Designing a minibinder against glyoxalase

The surface of glyoxalase covered by this binder is a patchwork of helix, strand and loop. It is rich in acidic side chains, with a few arginines and some exposed nonpolar residues among them. The binder, a helical protein of 90 residues, lays its first two helices across it.

Target sequence: MAIQRMDNVGIVVEDLDAAIAFFVELGMELEGRAEIQGPVADQCTGLDGVRCDIAMLHTPDGHSRLELAKYHSPAAVSVGQRNRPHNILGTHRVMFAVDDIEDTVARLRPHGAVLVGDIARYEDSYLLCYLRGPEGIIVGLAEQLR

Starting binder sequence: SRYRAAVRRLMVKYLPAILERLQAKGFSVDEAYAIKKAASKVFRVLEKQGVKEGALRLIEIGEKLLEMIDGGASFEEVYEAAKRYYEEVQ

Predicted structure:
């Protein structure tokens, strides 16, 4: 049997409200928030005493979701991720199709977005760029030309 | 708010449709992109306003632009229509 879908991408963040604001400004819709703790959370994560807040967001078409998580316990761990090069093994990126890449970059700057490189054109197919978003995660943007 | 989200959902429907119709009518890549970008600016104003009427207004404008494209309107006619809508929704 094949998998049915990719349900969500999880991102651990230090500032949940700022991360929500970032992805809402990008164009996602906040589905809901929840507090998570208890033995199921500990069993799933392999951690002791998990207490975290999560926010679920989805794209306007309803097909893609993010789960943002802020860990209160155990304390979140920073590994210097904010400025790591694009090519570090294990790095993941989340790519979004947008209707106006330049407008999107401009709107996200007040939310802390930083271009990794430039907005580039791939033939007559796409404009593309990468931003650093919450915790320095790489957010890709693509605007369809064709 | 919920009104902004509703407009965003409609943008997901209408902007690809506009681009696809333009390409099907033989507009160049640059022409189709310029019109889509002009329409996107109009819809972004409606989205930022975040009022109940935004979704209905988006549908009206989106359908009108599609009707013009389907009816054989030129690049200049569609582009100028989008620019006029931008002024109207401000």
């Amino acid at each position: 049997m094949a998998i049915q879908r990719m349900d969500n991408v999880g991102i651990v963040v230090e500032d949940l409200d700022a991360a929500i604001a970032f992805f809402v400004e990008l164009g996602m819709e906040l589905e809901g928030r929840a507090e998570i703790q208890g033995p199921v959370a500990d069993q799933c994560t392999g951690l002791d005493g998990v207490r975290c807040d999560i926010a679920m967001l989805h794209t306007p078409d309803g097909h893609s979701r993010l789960e943002l998580a802020k860990y209160h316990s155990p304390a979140a761990v920073s590994v210097g991720q904010r400025n790591r090069p694009h090519n570090i093994l294990g790095t993941h990126r989340v790519m979004f199709a947008v209707d106006d890449i330049e407008d999107t970059v401009a709107r996200l700057r007040p939310h802390g977005a930083v271009l990794v490189g430039d907005i580039a054109r791939y033939e007559d197919s796409y404009l593309l760029c990468y931003l650093r978003g919450p915790e320095g995660i790489i957010v890709g943007l693509a605007e369809q030309l064709r | 708010s919920r009104y902004r989200a509703a407009v965003r959902r409609l943008m997901v429907k209408y902007l690809p449709a506009i681009l696809e119709r333009l390409q099907a009518k033989g507009f160049s890549v640059d022409e189709a992109y310029a019109i889509k970008k002009a329409a996107s600016k109009v819809f972004r104003v409606l989205e930022k306003q975040g009022v109940k009427e935004g979704a209905l207004r988006l549908i009206e404008i989106g359908e009108k632009l599609l009707e013009m494209i389907d009816g054989g309107a030129s690049f200049e006619e569609v582009y100028e229509a989008a620019k006029r809508y931008y002024e109207e929704v401000q």

Every structure and outcome here comes from computation, not from measurement at the bench. Each round changes the best design so far, called the template, and is judged against it.

1. Problem: On binder helix 2, Lys36 forms a salt bridge with the target's Glu143 and hydrogen bonds to its backbone at Asp99 and Gln144. Binder Lys37 rests against target Asp100 and pairs with Glu102. What happens with K36R and K37R? Solution: The modelled interaction gets weaker, and both lysines stay. The variant cannot be placed reliably, so its contacts are unknown. Since the charges are preserved, the bulkier arginine head may fit poorly at one or both sites.

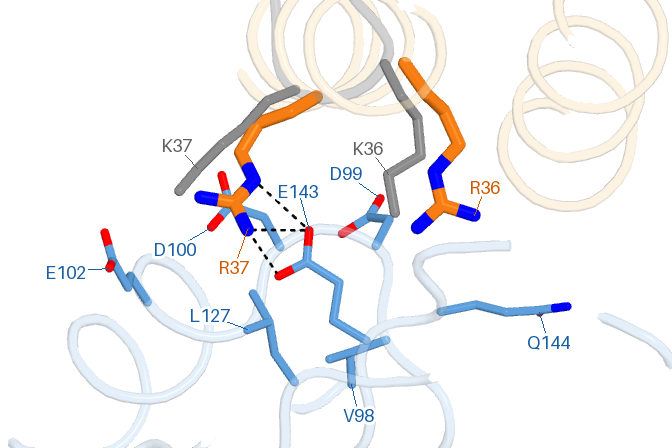
K36R and K37R near target Asp99, Asp100, Glu102 and Glu143, with old side chains in gray, new ones in orange and target residues in blue. These views use one predicted model apiece and draw its polar contacts as dashes; a bond that most other predictions lack is treated as absent in the text.

2. Problem: Val12, on binder helix 1, touches Pro60 in a target loop. What does the larger side chain of V12L do? Solution: Predicted binding is essentially unchanged, and the template keeps valine. The variant's position on the target is uncertain, so we cannot say whether leucine reaches the proline.

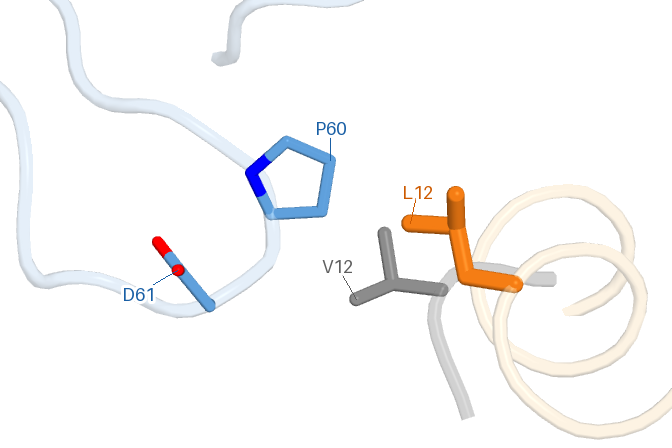
V12L beside target Pro60 and Asp61.

3. Problem: On binder helix 2, Val29 lies against target Asp124 and Leu145, while Asp30 pairs with target Arg121. How do V29F and D30L fare? Solution: They come out behind in the prediction and are dropped. No dependable arrangement of the complex emerges. Leucine cannot form the salt bridge, and phenylalanine may be too bulky, but either change could be responsible.

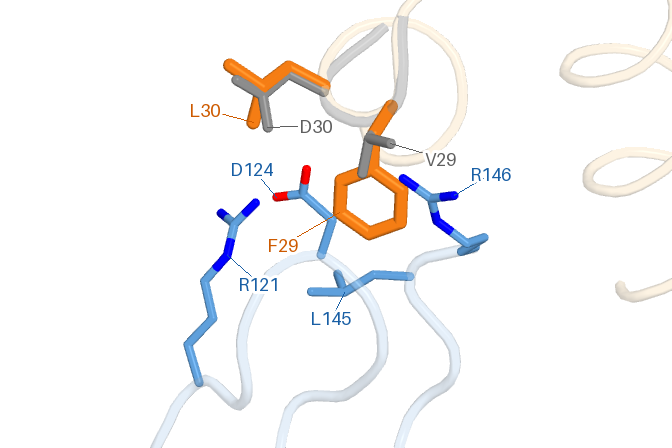
V29F and D30L, overlaid on the template's pose, near target Arg121, Asp124 and Leu145.

4. Problem: Binder Lys36 and Lys37 still pair with target Glu143 and Glu102, respectively. What follows from K36Q and K37G? Solution: Predicted binding is reduced, and the template stands. There is no trustworthy pose to inspect. Removing positive charge opposite an acidic patch is a plausible cost, and glycine may loosen the helix. Yet the arginines of round 1 also fall behind, suggesting that shape matters as well as charge.

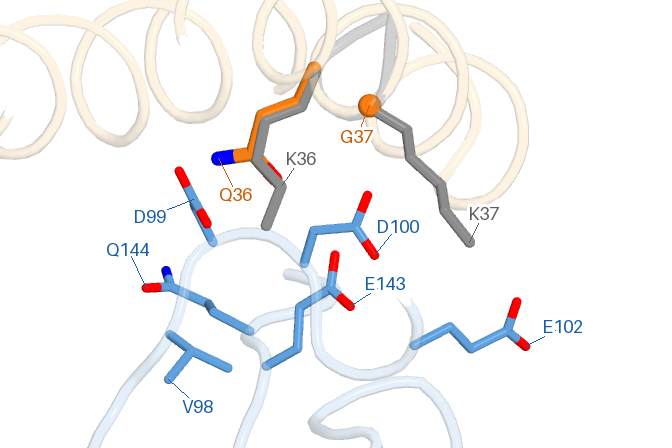
K36Q and K37G, overlaid on the template's pose, near target Asp99, Asp100, Glu102 and Glu143.

5. Problem: On binder helix 1, Leu15 touches target Asp99, while Gln23 lies against target Arg146 and hydrogen bonds to the backbone of Leu145. What do L15V and Q23L bring? Solution: The modelled interaction gets stronger, and both changes enter the template. Val15 still touches target Asp99, and Leu23 stays against target Arg146 without the hydrogen bond. Leucine may suit the nonpolar stem of that arginine, though its contribution cannot be separated from the valine's.

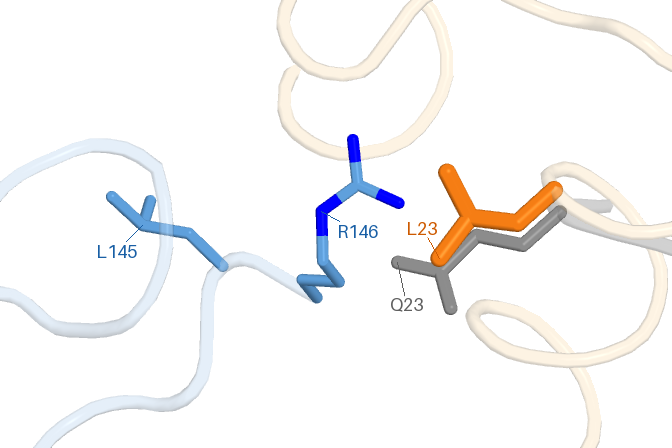
Q23L beside target Leu145 and Arg146.

6. Problem: Val51 sits in a binder loop and has no lasting contact with the target. What is the effect of V51T? Solution: It is expected to hurt, so valine stays. Threonine makes no steady contact either, but the interface shifts. Binder Lys36 trades its backbone hydrogen bond from target Asp99 to Gln144, and binder Lys37 loses the salt bridges it makes in this template with target Asp100 and Glu143. A more polar loop residue may alter how helix 2 is seated.

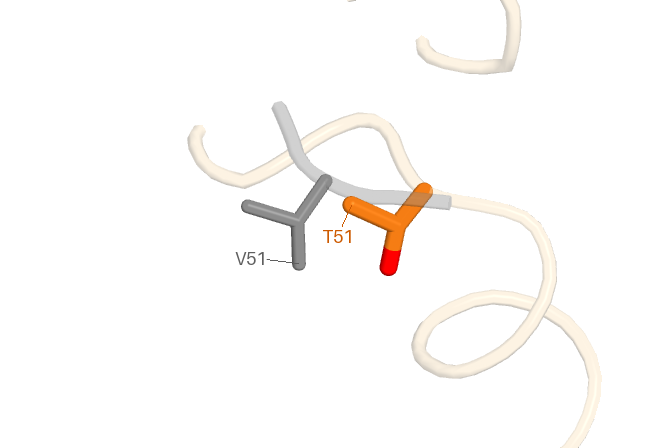
V51T, with no target residue close enough to draw.

7. Problem: Binder Asp30 pairs with target Arg121. Farther along helix 2, Arg44 forms salt bridges with the target's Asp99 and Asp103, touches its Asp100, hydrogen bonds to its Thr104 and lies near its like-charged Arg107. Where do D30E and R44P lead? Solution: Predicted binding is greatly reduced, and neither change is kept. The variant has no reliable placement. Proline removes the charge and tends to break helices, making it the likelier cause, although the longer glutamate could contribute.

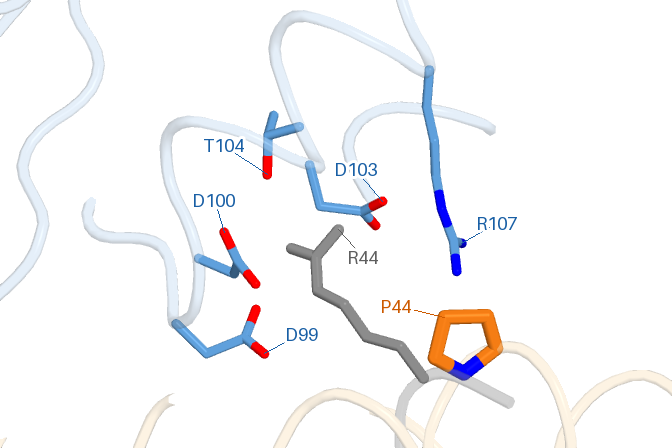
R44P, overlaid on the template's pose, near target Asp99, Asp103, Thr104 and Arg107.

8. Problem: Binder Leu23 leans on target Arg146, and Ser40, on binder helix 2, hydrogen bonds to target Asp99. What should we expect from L23H and S40R? Solution: The pair is predicted to destabilize the complex and is set aside. His23 keeps the contact and hydrogen bonds to the target's Leu145 backbone. Arg40 forms salt bridges with target Asp99, Asp100 and Asp103, but approaches Arg107. Meanwhile, binder Arg4 parts from both target Glu25 and Arg107, and binder Arg8 loses its hydrogen bond to the target's Val24 backbone. The local gains may be outweighed by repulsion at Arg40 and a poorer seat for helix 1.

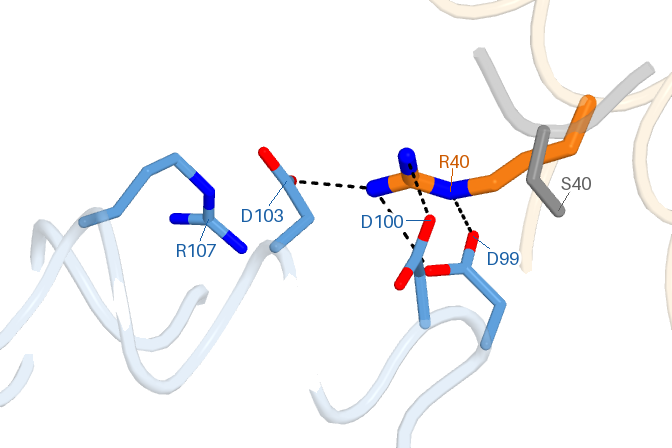
S40R among target Asp99, Asp100, Asp103 and Arg107.

9. Problem: Lys52, in the binder loop, does not steadily touch the target. How does K52R compare? Solution: It comes out about level in the prediction, and lysine is retained. Arginine likewise finds no regular partner, as seems reasonable for a charge-preserving swap outside the interface.

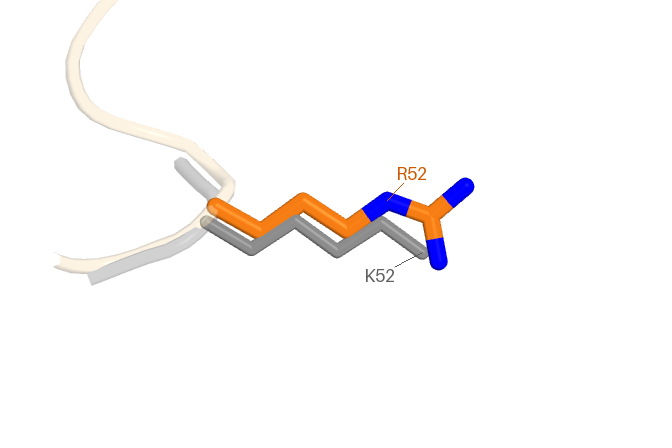
K52R, with no target residue near enough to show.

10. Problem: Gly50 lies in the same binder loop, also without a steady target contact. What does G50A do? Solution: Predicted binding is improved, and Ala50 joins the template. Alanine gains no lasting contact, so the interface offers no explanation. It may restrict a flexible backbone in a useful way.

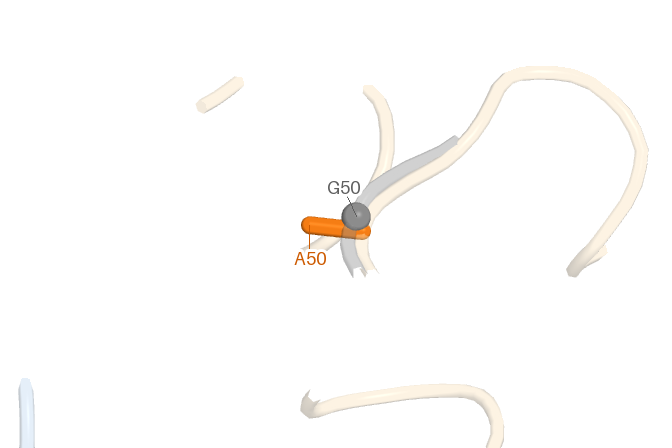
G50A, with no target residue within drawing range.

11. Problem: Tyr33, on binder helix 2, hydrogen bonds to target Glu143 and lies against both it and Leu145. What comes of Y33R? Solution: The change is predicted to stabilize the complex and is carried forward. Arg33 forms salt bridges with target Glu102 and Glu143 while touching Leu127 and Leu145. Its charged tip and long stem probably suit this mix of acidic and nonpolar neighbours. Binder Arg8 and Lys36 gain hydrogen bonds to the target backbone at Met28 and Gln144, respectively, although some contacts lapse, including that of binder Val15 with target Asp99.

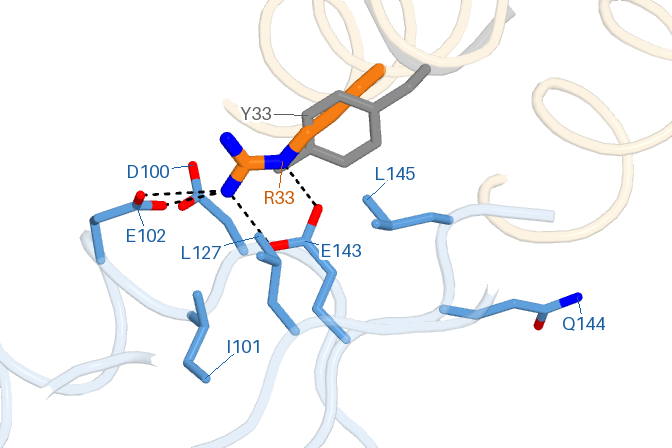
Y33R among target Glu102, Leu127, Glu143 and Leu145.

12. Problem: Glu53, on binder helix 3, has no consistent partner on the target. What happens with E53G? Solution: The modelled interaction stays about the same, and the template keeps glutamate. Glycine makes no steady contact either, suggesting that this side chain matters little to the interface.

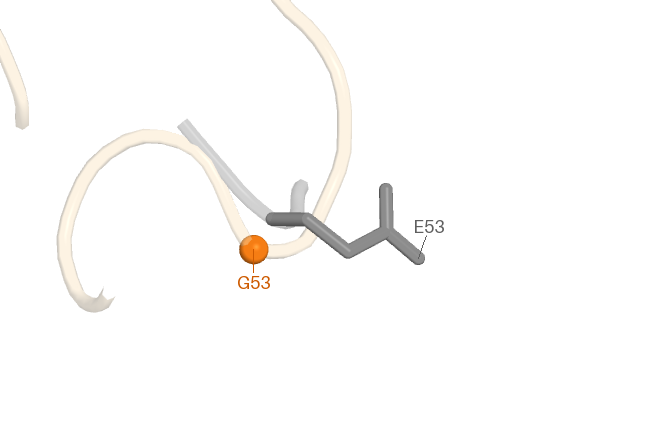
E53G, with no target residue close enough to appear.

13. Problem: Arg9, on binder helix 1, forms a salt bridge with target Glu29 and rests on Pro60. How does R9G fare? Solution: Predicted binding is roughly unchanged, and Arg9 remains in the template. Glycine loses the salt bridge and only grazes the proline. Perhaps this ion pair gains little over leaving both charges in water.

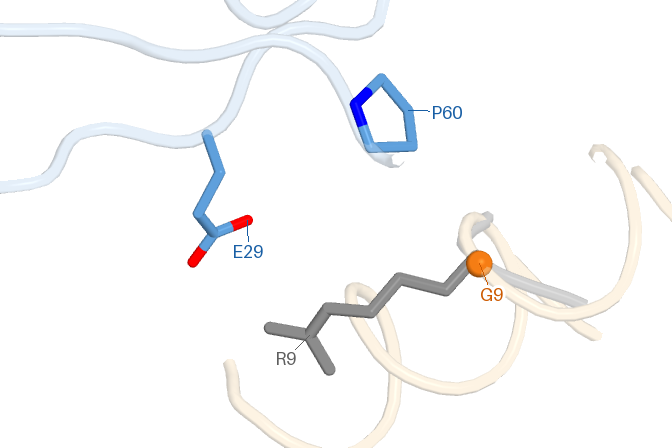
R9G beside target Glu29 and Pro60.

14. Problem: Binder Arg33 engages target Glu102, Glu143, Leu127 and Leu145, whereas Leu58, on binder helix 3, has no steady target contact. What do R33Y and L58F do together? Solution: They come out far behind in the prediction and are discarded. Tyr33 touches both target leucines and hydrogen bonds to Glu143, but the salt bridges are gone. Round 11 suggests that this reversal explains part of the loss. Phe58 stays off the target and may add to the cost by disturbing the binder's own packing.

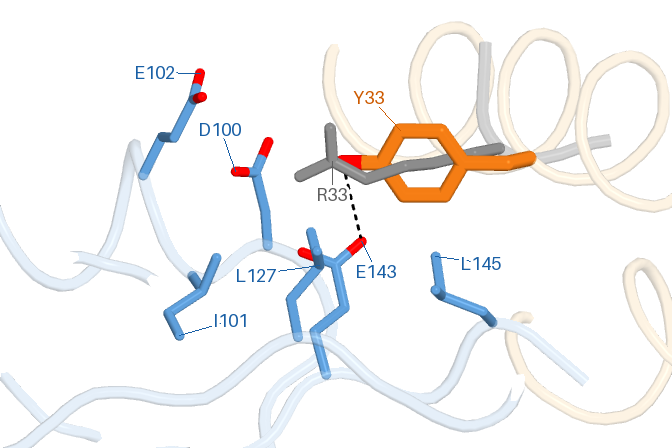
R33Y among target Glu102, Leu127, Glu143 and Leu145.

15. Problem: Neither Val7, on binder helix 1, nor Ala55, early in binder helix 3, regularly touches the target. What is the result of V7I and A55P? Solution: The pair is expected to help, and the template takes both. Neither new residue makes a steady contact, leaving the gain unexplained by the interface. Isoleucine might improve internal packing, or proline might stiffen the start of its helix, where it is generally better tolerated than farther along.

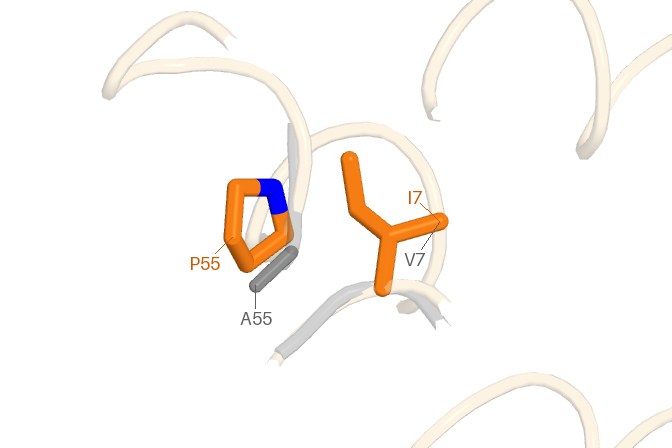
V7I and A55P, with no target residue near enough to draw.

16. Problem: Arg4, on binder helix 1, pairs with target Glu25, and binder Arg33 bridges target Glu102 and Glu143 while touching Leu127 and Leu145. What follows from R4Y and R33H? Solution: The modelled interaction gets much weaker, so both arginines stay. Tyr4 lies against target Val24, and His33 hydrogen bonds to target Glu143 and touches Leu145. Neither makes a salt bridge, and the shorter, mostly neutral histidine no longer reaches target Glu102 or Leu127. Lost charge pairing is the likely cause, though each position's share is unknown.

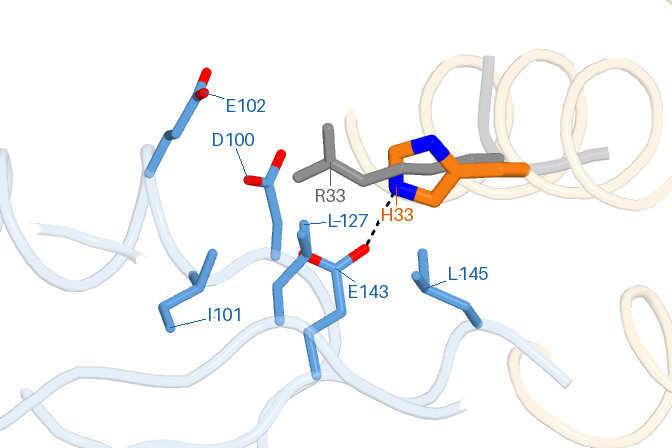
R33H among target Glu102, Leu127, Glu143 and Leu145.

The best design overall is the template from round 15, carrying V7I, L15V, Q23L, Y33R, G50A and A55P. It comes out far ahead of the start in the prediction, and its interface is modelled with confidence.

Final binder sequence: SRYRAAIRRLMVKYVPAILERLLAKGFSVDEARAIKKAASKVFRVLEKQAVKEGPLRLIEIGEKLLEMIDGGASFEEVYEAAKRYYEEVQ

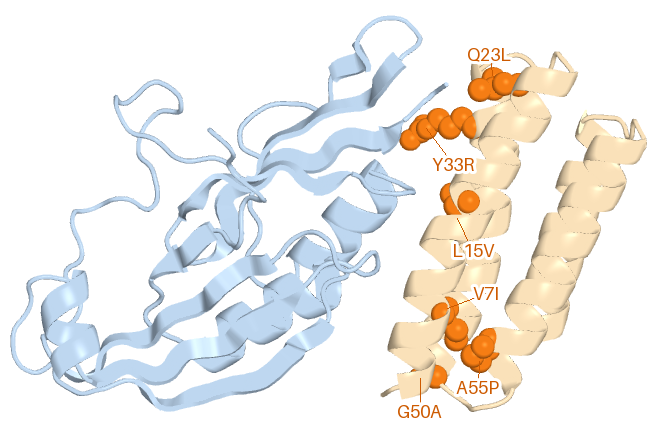
The whole final complex, with the target in pale blue, the binder in pale orange and side chains that differ from the start as orange spheres.

What, then, does this target want? The predictions favor positive side chains along binder helix 2, facing the target's Asp99, Asp100, Glu102, Asp103 and Glu143. The clearest case is arginine at position 33, which reaches both acids and leucines. Paired changes give less direct support to the binder's Lys36, Lys37 and Arg44, a small polar Ser40, a compact Val29, and Asp30 opposite target Arg121.

On binder helix 1, the favored design sets nonpolar Leu19 and Leu23 against the target's Gln144 to Arg146, pairs Arg4 with target Glu25, and lets Arg8 hydrogen bond to the target backbone, while Arg9 appears dispensable. Away from the interface, the predictions favor the binder's Ala50, Val51, and Ile7 together with Pro55. They caution against proline or glycine within helix 2, against removing its charges, and against assuming that an extra arginine, or arginine in place of lysine, will always suit an acidic surface.